Side chains at a nanobody interface with the acetolactate synthase 2 small subunit

A lone arginine stands out on a protein surface otherwise made of acidic, polar and hydrophobic residues, most of them in beta strands. This is our site, on the small subunit of acetolactate synthase 2 from Gammaproteobacteria, and our binder is a nanobody. Nothing here is measured in a lab: the structures are predicted, and each effect is judged from the computed interface.

The target sequence is: MMHTLAITVQQRPEVLERVLRVTRHRGFTVTNMQMRLLDDASMALDMQVQAERAIELLSNQLDKLIDVTHCEVLTQASAKQRAHA

The starting nanobody is: DVQLVESGGGLVQPGGSLRLSCAASGRTSSLSFTGWFRQAPGKEREFIGAINLSDGDIYYAVSEKGRFTISRDNSKNTLYLQMNSLRPEDTAVYYCAATRSSGITSLRGRADYWGQGTLVTVSS

Structure prediction before any mutation:
């Protein structure tokens, strides 16, 4: 099962390492990641993950990190979306 | 110098359907994501979903699973939101938004462009 997490973090030392460590420890594999610095010194992180586990196990833990200000789970359209158009 | 104009809003009975359109004009070639938000009176603006204009991937908020579909007309710079099985709680002003930034989180956090909105009322 693949999920996209929309994560906003404070720009602090090691914040990305902590996000990745939690992700690994919860048994999720990162399949894609983008990071962009915002003009208010926070960072916008798009992270795609894959696992057999419920995504709430990861998203709830990320939400608890002191430097994570927002974490939201998004679903991504499958290839069958083209058949609909 | 990008303008977004929503259309297609109106009054609809519960269980009905509407298709919203968002027409983009101006310097649209630099846009990375275009998407839909809504805001009910007295509530915070809520993300519905978005399309990555470079690869066509579509993302939805988990809460909108199954009833709303985003699509695009490549030749007309138009984004659509097909809304089915509408309920009274879907009543809101629906906004189109866009960003030049490369990530979906950038759209959700800080869209560069917003439309004026189109009202959808679902009333029995």
């Amino acid at each position: 099962m693949m999920h996209t997490l929309a994560i906003t973090v404070q720009q602090r030392p090691e914040v990305l390492e902590r996000v990745l460590r939690v992700t690994r420890h919860r048994g999720f594999t990162v399949t894609n990641m983008q990071m962009r610095l915002l003009d208010d010194a926070s960072m916008a992180l798009d992270m795609q993950v894959q696992a057999e586990r419920a995504i709430e196990l990861l998203s709830n833990q990320l939400d608890k990190l002191i430097d994570v200000t927002h974490c939201e789970v998004l679903t991504q359209a499958s290839a069958k979306q083209r058949a609909h158009a | 110098d990008v303008q977004l104009v929503e259309s297609g809003g109106g009054l609809v009975q519960p269980g009905g359907s509407l298709r919203l359109s968002c027409a983009a004009s101006g310097r649209t070639s630099s846009l990375s994501f275009t998407g839909w938000f809504r805001q009910a009176p007295g509530k915070e603006r809520e993300f519905i979903g978005a399309i990555n204009l470079s690869d066509g991937d579509i993302y939805y908020a988990v809460s909108e699973k199954g009833r709303f579909t985003i699509s695009r007309d490549n030749s007309k710079n138009t984004l659509y939101l097909q809304m089915n099985s509408l309920r009274p709680e879907d009543t809101a002003v629906y906004y189109c938004a866009a960003t030049r930034s490369s990530g979906i989180t950038s759209l959700r956090g800080r869209a560069d462009y917003w439309g004026q909105g189109t009202l959808v009322t679902v009333s029995s």

Numbering runs sequentially along each chain and follows no antibody scheme. Each mutant is made from the running best, initially the starting design, which cannot be placed on the target with confidence.

We begin in the nanobody's CDR3 with T105R, which underperforms the start in silico. A small polar side chain becomes long and positive, but neither version has a reliable pose, so contacts cannot tell us why.

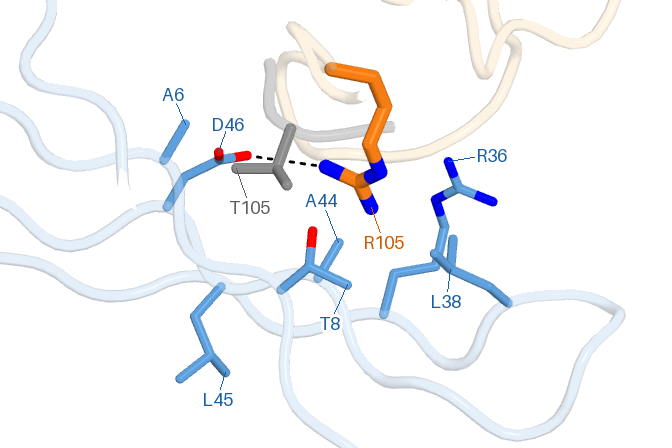
T105R is shown near target R36, L38 and D46, with the old side chain gray, the new one orange and target residues blue. The close-ups each come from a single predicted structure, whose polar contacts are dashed; a bond that most other predictions lack is treated as absent in the text.

S101R, also in CDR3, comes out about level with the start. The placement stays uncertain with the added charge, and we keep serine.

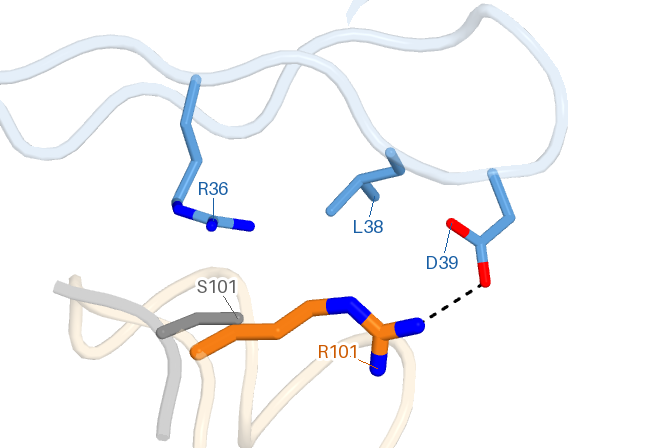
S101R is shown with target R36, L38 and D39.

Over in CDR2, Y59K underperforms. It trades an aromatic ring for a flexible, charged chain, again with no trustworthy contacts to interpret.

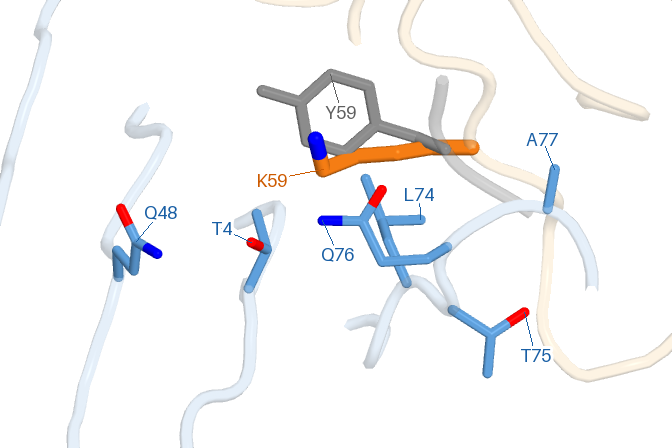
Y59K is shown with target T4, L74 and Q76.

Back in CDR3, T105N also underperforms the start, and the pose remains unsettled. Asparagine is much closer to threonine than arginine is, so being small and polar may not be enough here.

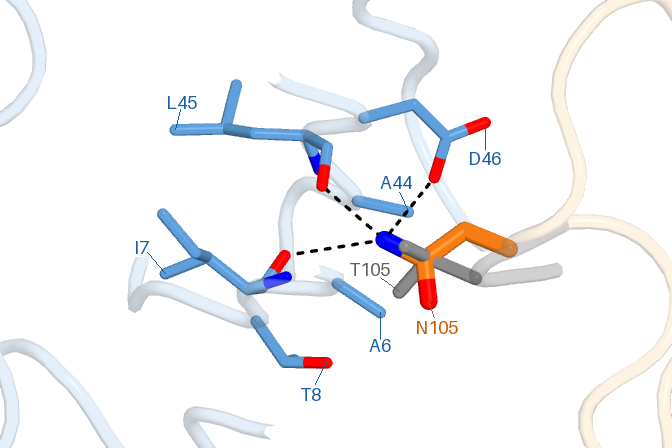
T105N is shown with target A6, I7 and D46.

Pairing Y59N in CDR2 with I104T in CDR3 gives a mutant that underperforms. Both replacements remove hydrophobic surface, but we have no dependable structure and cannot separate their effects.

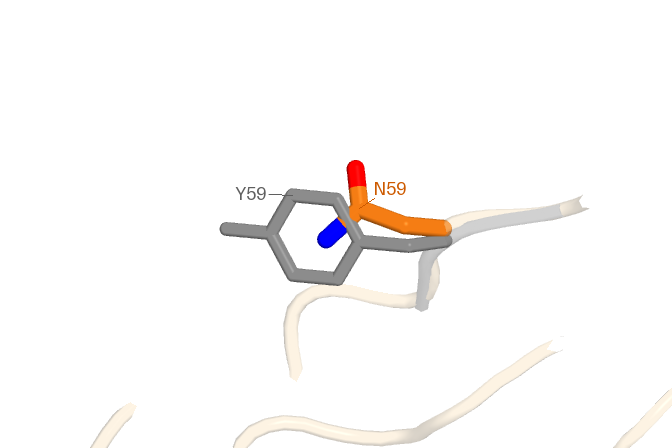
Y59N is shown with the old binder laid onto the new pose and no target residue near enough to draw.

I58L, in CDR2, makes no appreciable difference. Moving the branch of this hydrophobic side chain leaves the placement unresolved, and the start is still the running best.

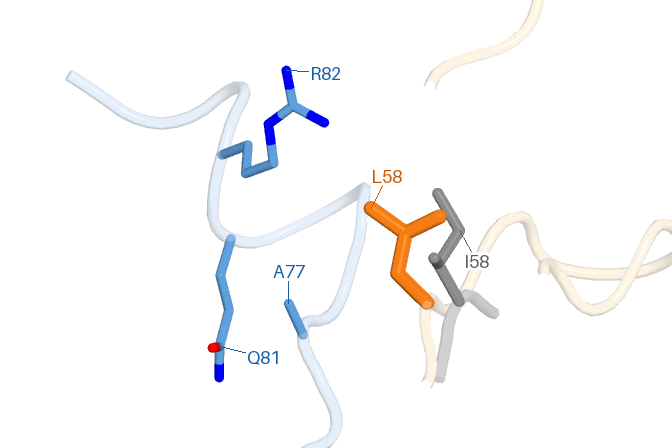
I58L is shown with target A77, Q81 and R82.

Now take G103L in CDR3, which outperforms the start in silico. Where the glycine version has no settled pose, we now see leucine lying against target Q34, M35, R36 and D46. Several of those have polar tips, but their carbon stems offer a surface for a hydrophobic group. Leucine plausibly covers that surface, and losing glycine may also stiffen the loop. We carry G103L forward.

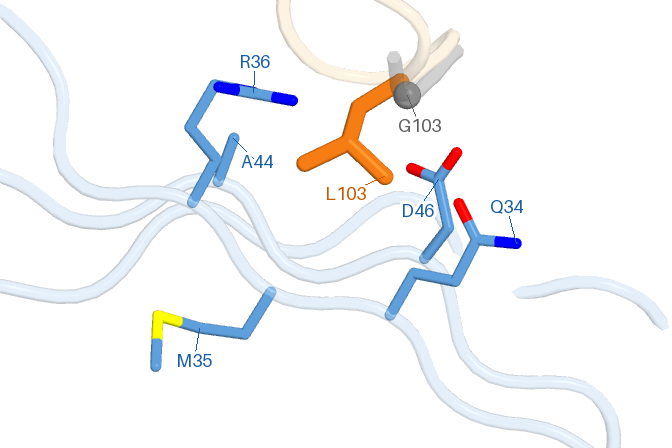
G103L is shown with target Q34, M35, R36, A44 and D46.

With D57E in CDR2, the design ties the new running best. Aspartate hydrogen-bonds to target Q76, while the longer glutamate only grazes Q76, A77 and S78. Nanobody Y59 picks up a hydrogen bond to target Q76, which may compensate. The replacement is not kept.

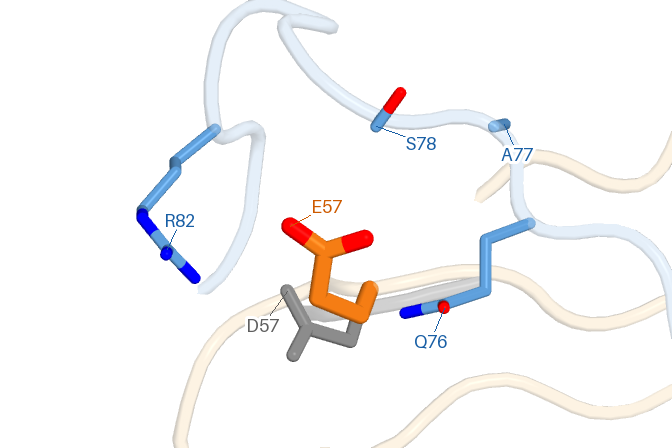
D57E is shown with target Q76, A77 and S78.

S102R, in CDR3, likewise leaves performance about the same. Serine brushes target Q34, R36 and D46, and arginine, for all its length, merely brushes Q34 and D46. Serine stays.

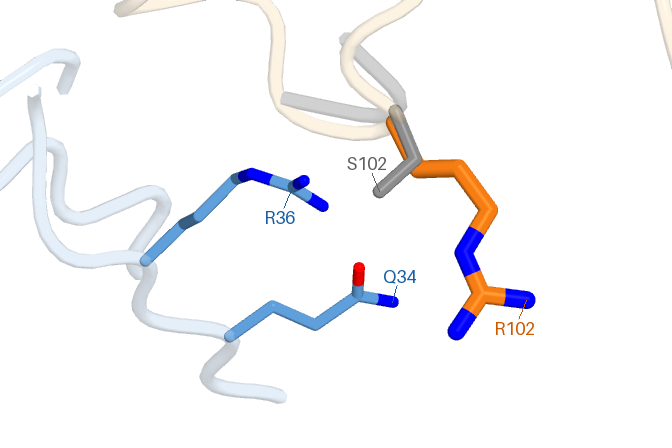
S102R is shown with target Q34 and R36.

The CDR2 pair I58E and Y59R underperforms the running best. Beforehand, nanobody I58 makes a backbone-to-backbone hydrogen bond with target A77, and Y59 rests on target Q76. Afterwards, the nanobody can no longer be placed reliably. The new charges may disturb this pairing along the target's strand, though we cannot blame either alone.

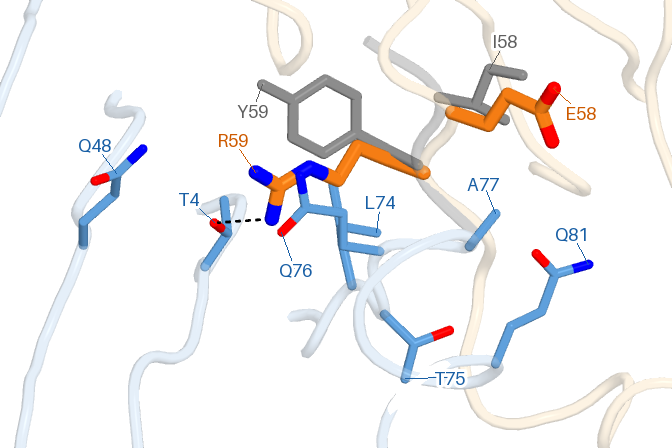
I58E and Y59R are shown with target L74, Q76 and A77.

Next is G109E in CDR3, and it outperforms the running best by a wide margin. Glycine has no consistent contact, whereas glutamate hydrogen-bonds to target T8 and lies against T8 and L38. Elsewhere, nanobody S102 gains a hydrogen bond to target Q34, while V62 loses its backbone bond to target V73 and T105 its packing against target I7. A carboxylate that reaches the threonine seems to be worth more than those losses. G109E joins G103L.

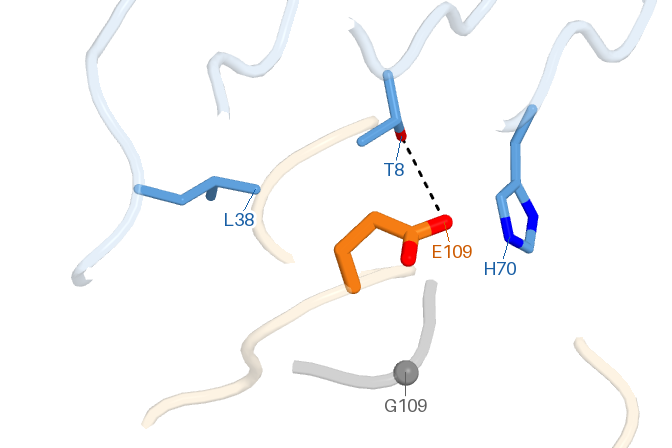
G109E is shown with target T8, L38 and H70.

Combine Y59S in CDR2 with L103Q in CDR3, and the mutant underperforms heavily. Serine keeps the tyrosine's contact with target L74 and its hydrogen bond to Q76, but gives up packing on T4 and Q76. Glutamine adds hydrogen bonds to the backbone of target Q34 and A44, yet loses the leucine's packing on M35, R36 and A44. Nanobody D57 also loses its bond to target Q76, while V62 regains its backbone bond. The new hydrogen bonds apparently do not repay the lost packing, though the two replacements cannot be told apart.

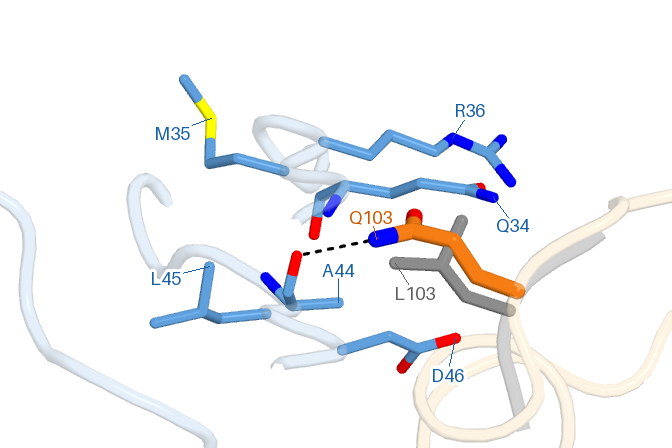
L103Q is shown with target Q34, M35, R36, A44 and D46.

G56M with Y59V, both in CDR2, underperforms. Glycine skims target A79, and methionine finds no steady partner. Valine still touches target L74 and Q76, but lacks the tyrosine's reach to T4 and its hydrogen bond to Q76. The smaller side chain may be part of the cost, and the mutant falls behind even though nanobody E109 gains a hydrogen bond to target H70.

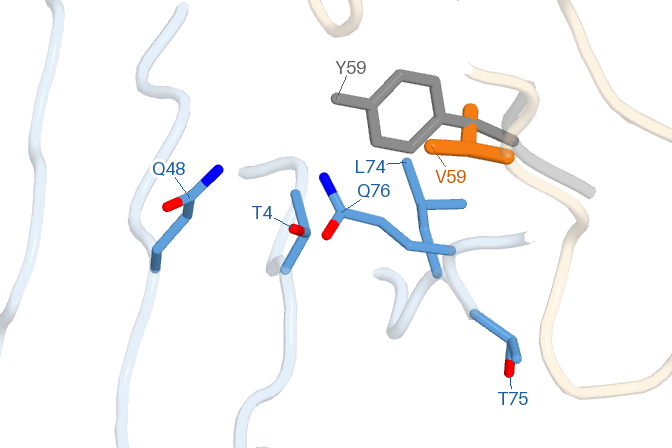
Y59V is shown with target T4, L74 and Q76.

In CDR3, L103T together with R110N underperforms as well. Threonine retains the leucine's contacts except target A44. Arginine leans on target L38 and forms a salt bridge with D39, while asparagine hardly reaches D39. Either the smaller hydrophobic surface or the loss of positive charge beside an acidic loop could account for it.

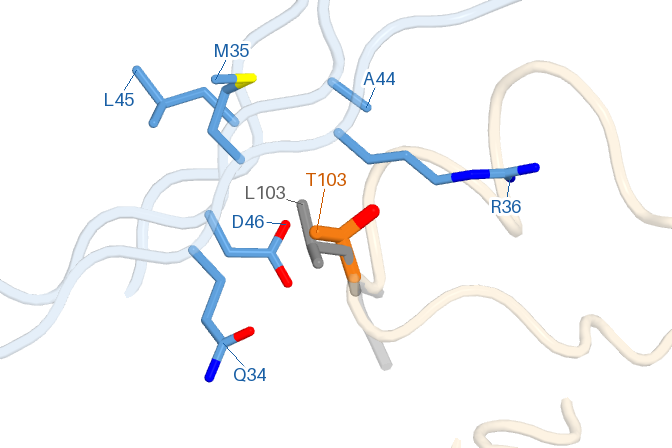
L103T is shown with target M35, R36, A44 and D46.

E109I, a single replacement in CDR3, underperforms by a large margin. Isoleucine still sits against target T8 and L38, but its side chain cannot hydrogen-bond to T8. Since both glycine and isoleucine fall far behind glutamate, we can infer that filling the space is insufficient and that the polar, charged tip matters.

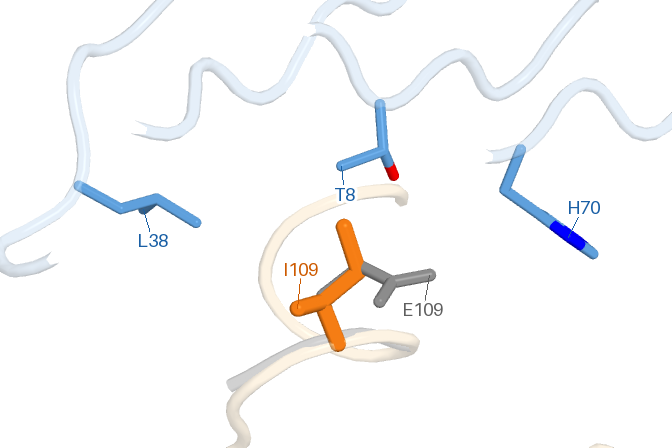
E109I is shown with target T8, L38 and H70.

Put D57N in CDR2 together with R108I in CDR3, and the mutant outperforms the running best in silico. Aspartate's hydrogen bonds to target Q76 and the A79 backbone give way to asparagine resting on Q76. Arginine's hydrogen bond to target T8, packing on H70 and salt bridge with E72 give way to an isoleucine only lightly touching A6, H70 and E72. Nanobody V62 recovers its backbone bond with target V73, and S102 loses its bond to target Q34. These are mostly losses, so the contacts do not readily explain the gain. Both replacements are carried forward, with neither credited alone.

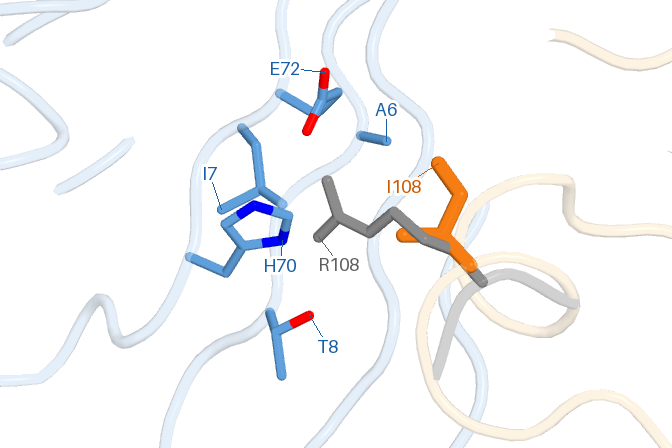
R108I is shown with target A6, T8, H70 and E72.

On this background, Y59R by itself underperforms. Tyrosine spans target T4, L74 and Q76, whereas arginine keeps T4 and L74 but loses Q76. Nanobody V62 adds a contact with target T75. The broad, uncharged ring probably suits this strand surface better, in keeping with the other mutants at this position, and tyrosine stays.

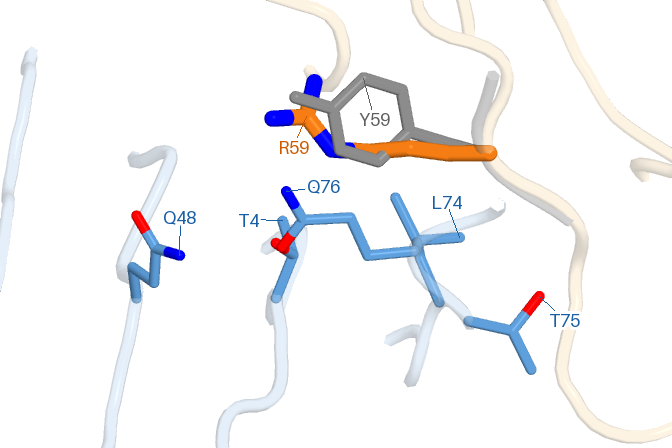
Y59R is shown with target T4, L74 and Q76.

The best design overall carries D57N, G103L, R108I and G109E. It far outperforms the start in silico, and its interface is predicted with confidence.

Its sequence is: DVQLVESGGGLVQPGGSLRLSCAASGRTSSLSFTGWFRQAPGKEREFIGAINLSDGNIYYAVSEKGRFTISRDNSKNTLYLQMNSLRPEDTAVYYCAATRSSLITSLIERADYWGQGTLVTVSS

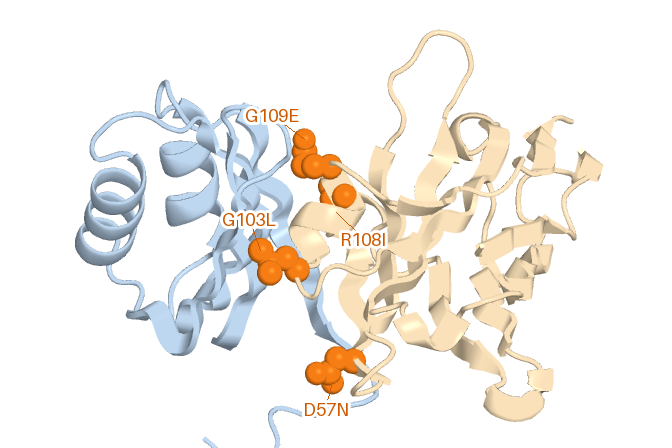
The whole final complex is shown with the target pale blue, the nanobody pale orange and the side chains that differ from the start as orange spheres.

So what does this target want from a binder? In CDR3, the predictions favor a hydrophobic leucine at 103, covering target Q34, M35, R36, A44 and D46, and a glutamate at 109, hydrogen-bonding to target T8 and H70. Single replacements support both. They also favor threonine at 105, which in the final model hydrogen-bonds to target D46 and the backbone of I7 and L45. Nanobody R110 meets the target's acidic loop, now through D40, but its value, like that of N57 and I108, is tested only in a pair.

Along the target's strand from V73 to A77, the models favor backbone pairing through nanobody I58 in CDR2 and Y60 and V62 in the framework. Beside it, they favor tyrosine at 59, which joins nanobody F47 and I104 around target L74.

For predicted binding, avoid shrinking or charging position 59, putting arginine or asparagine at 105, or exchanging the carboxylate at 109 for a hydrophobic group. Be wary of polar residues at 103, and expect little from an arginine at 101 or 102.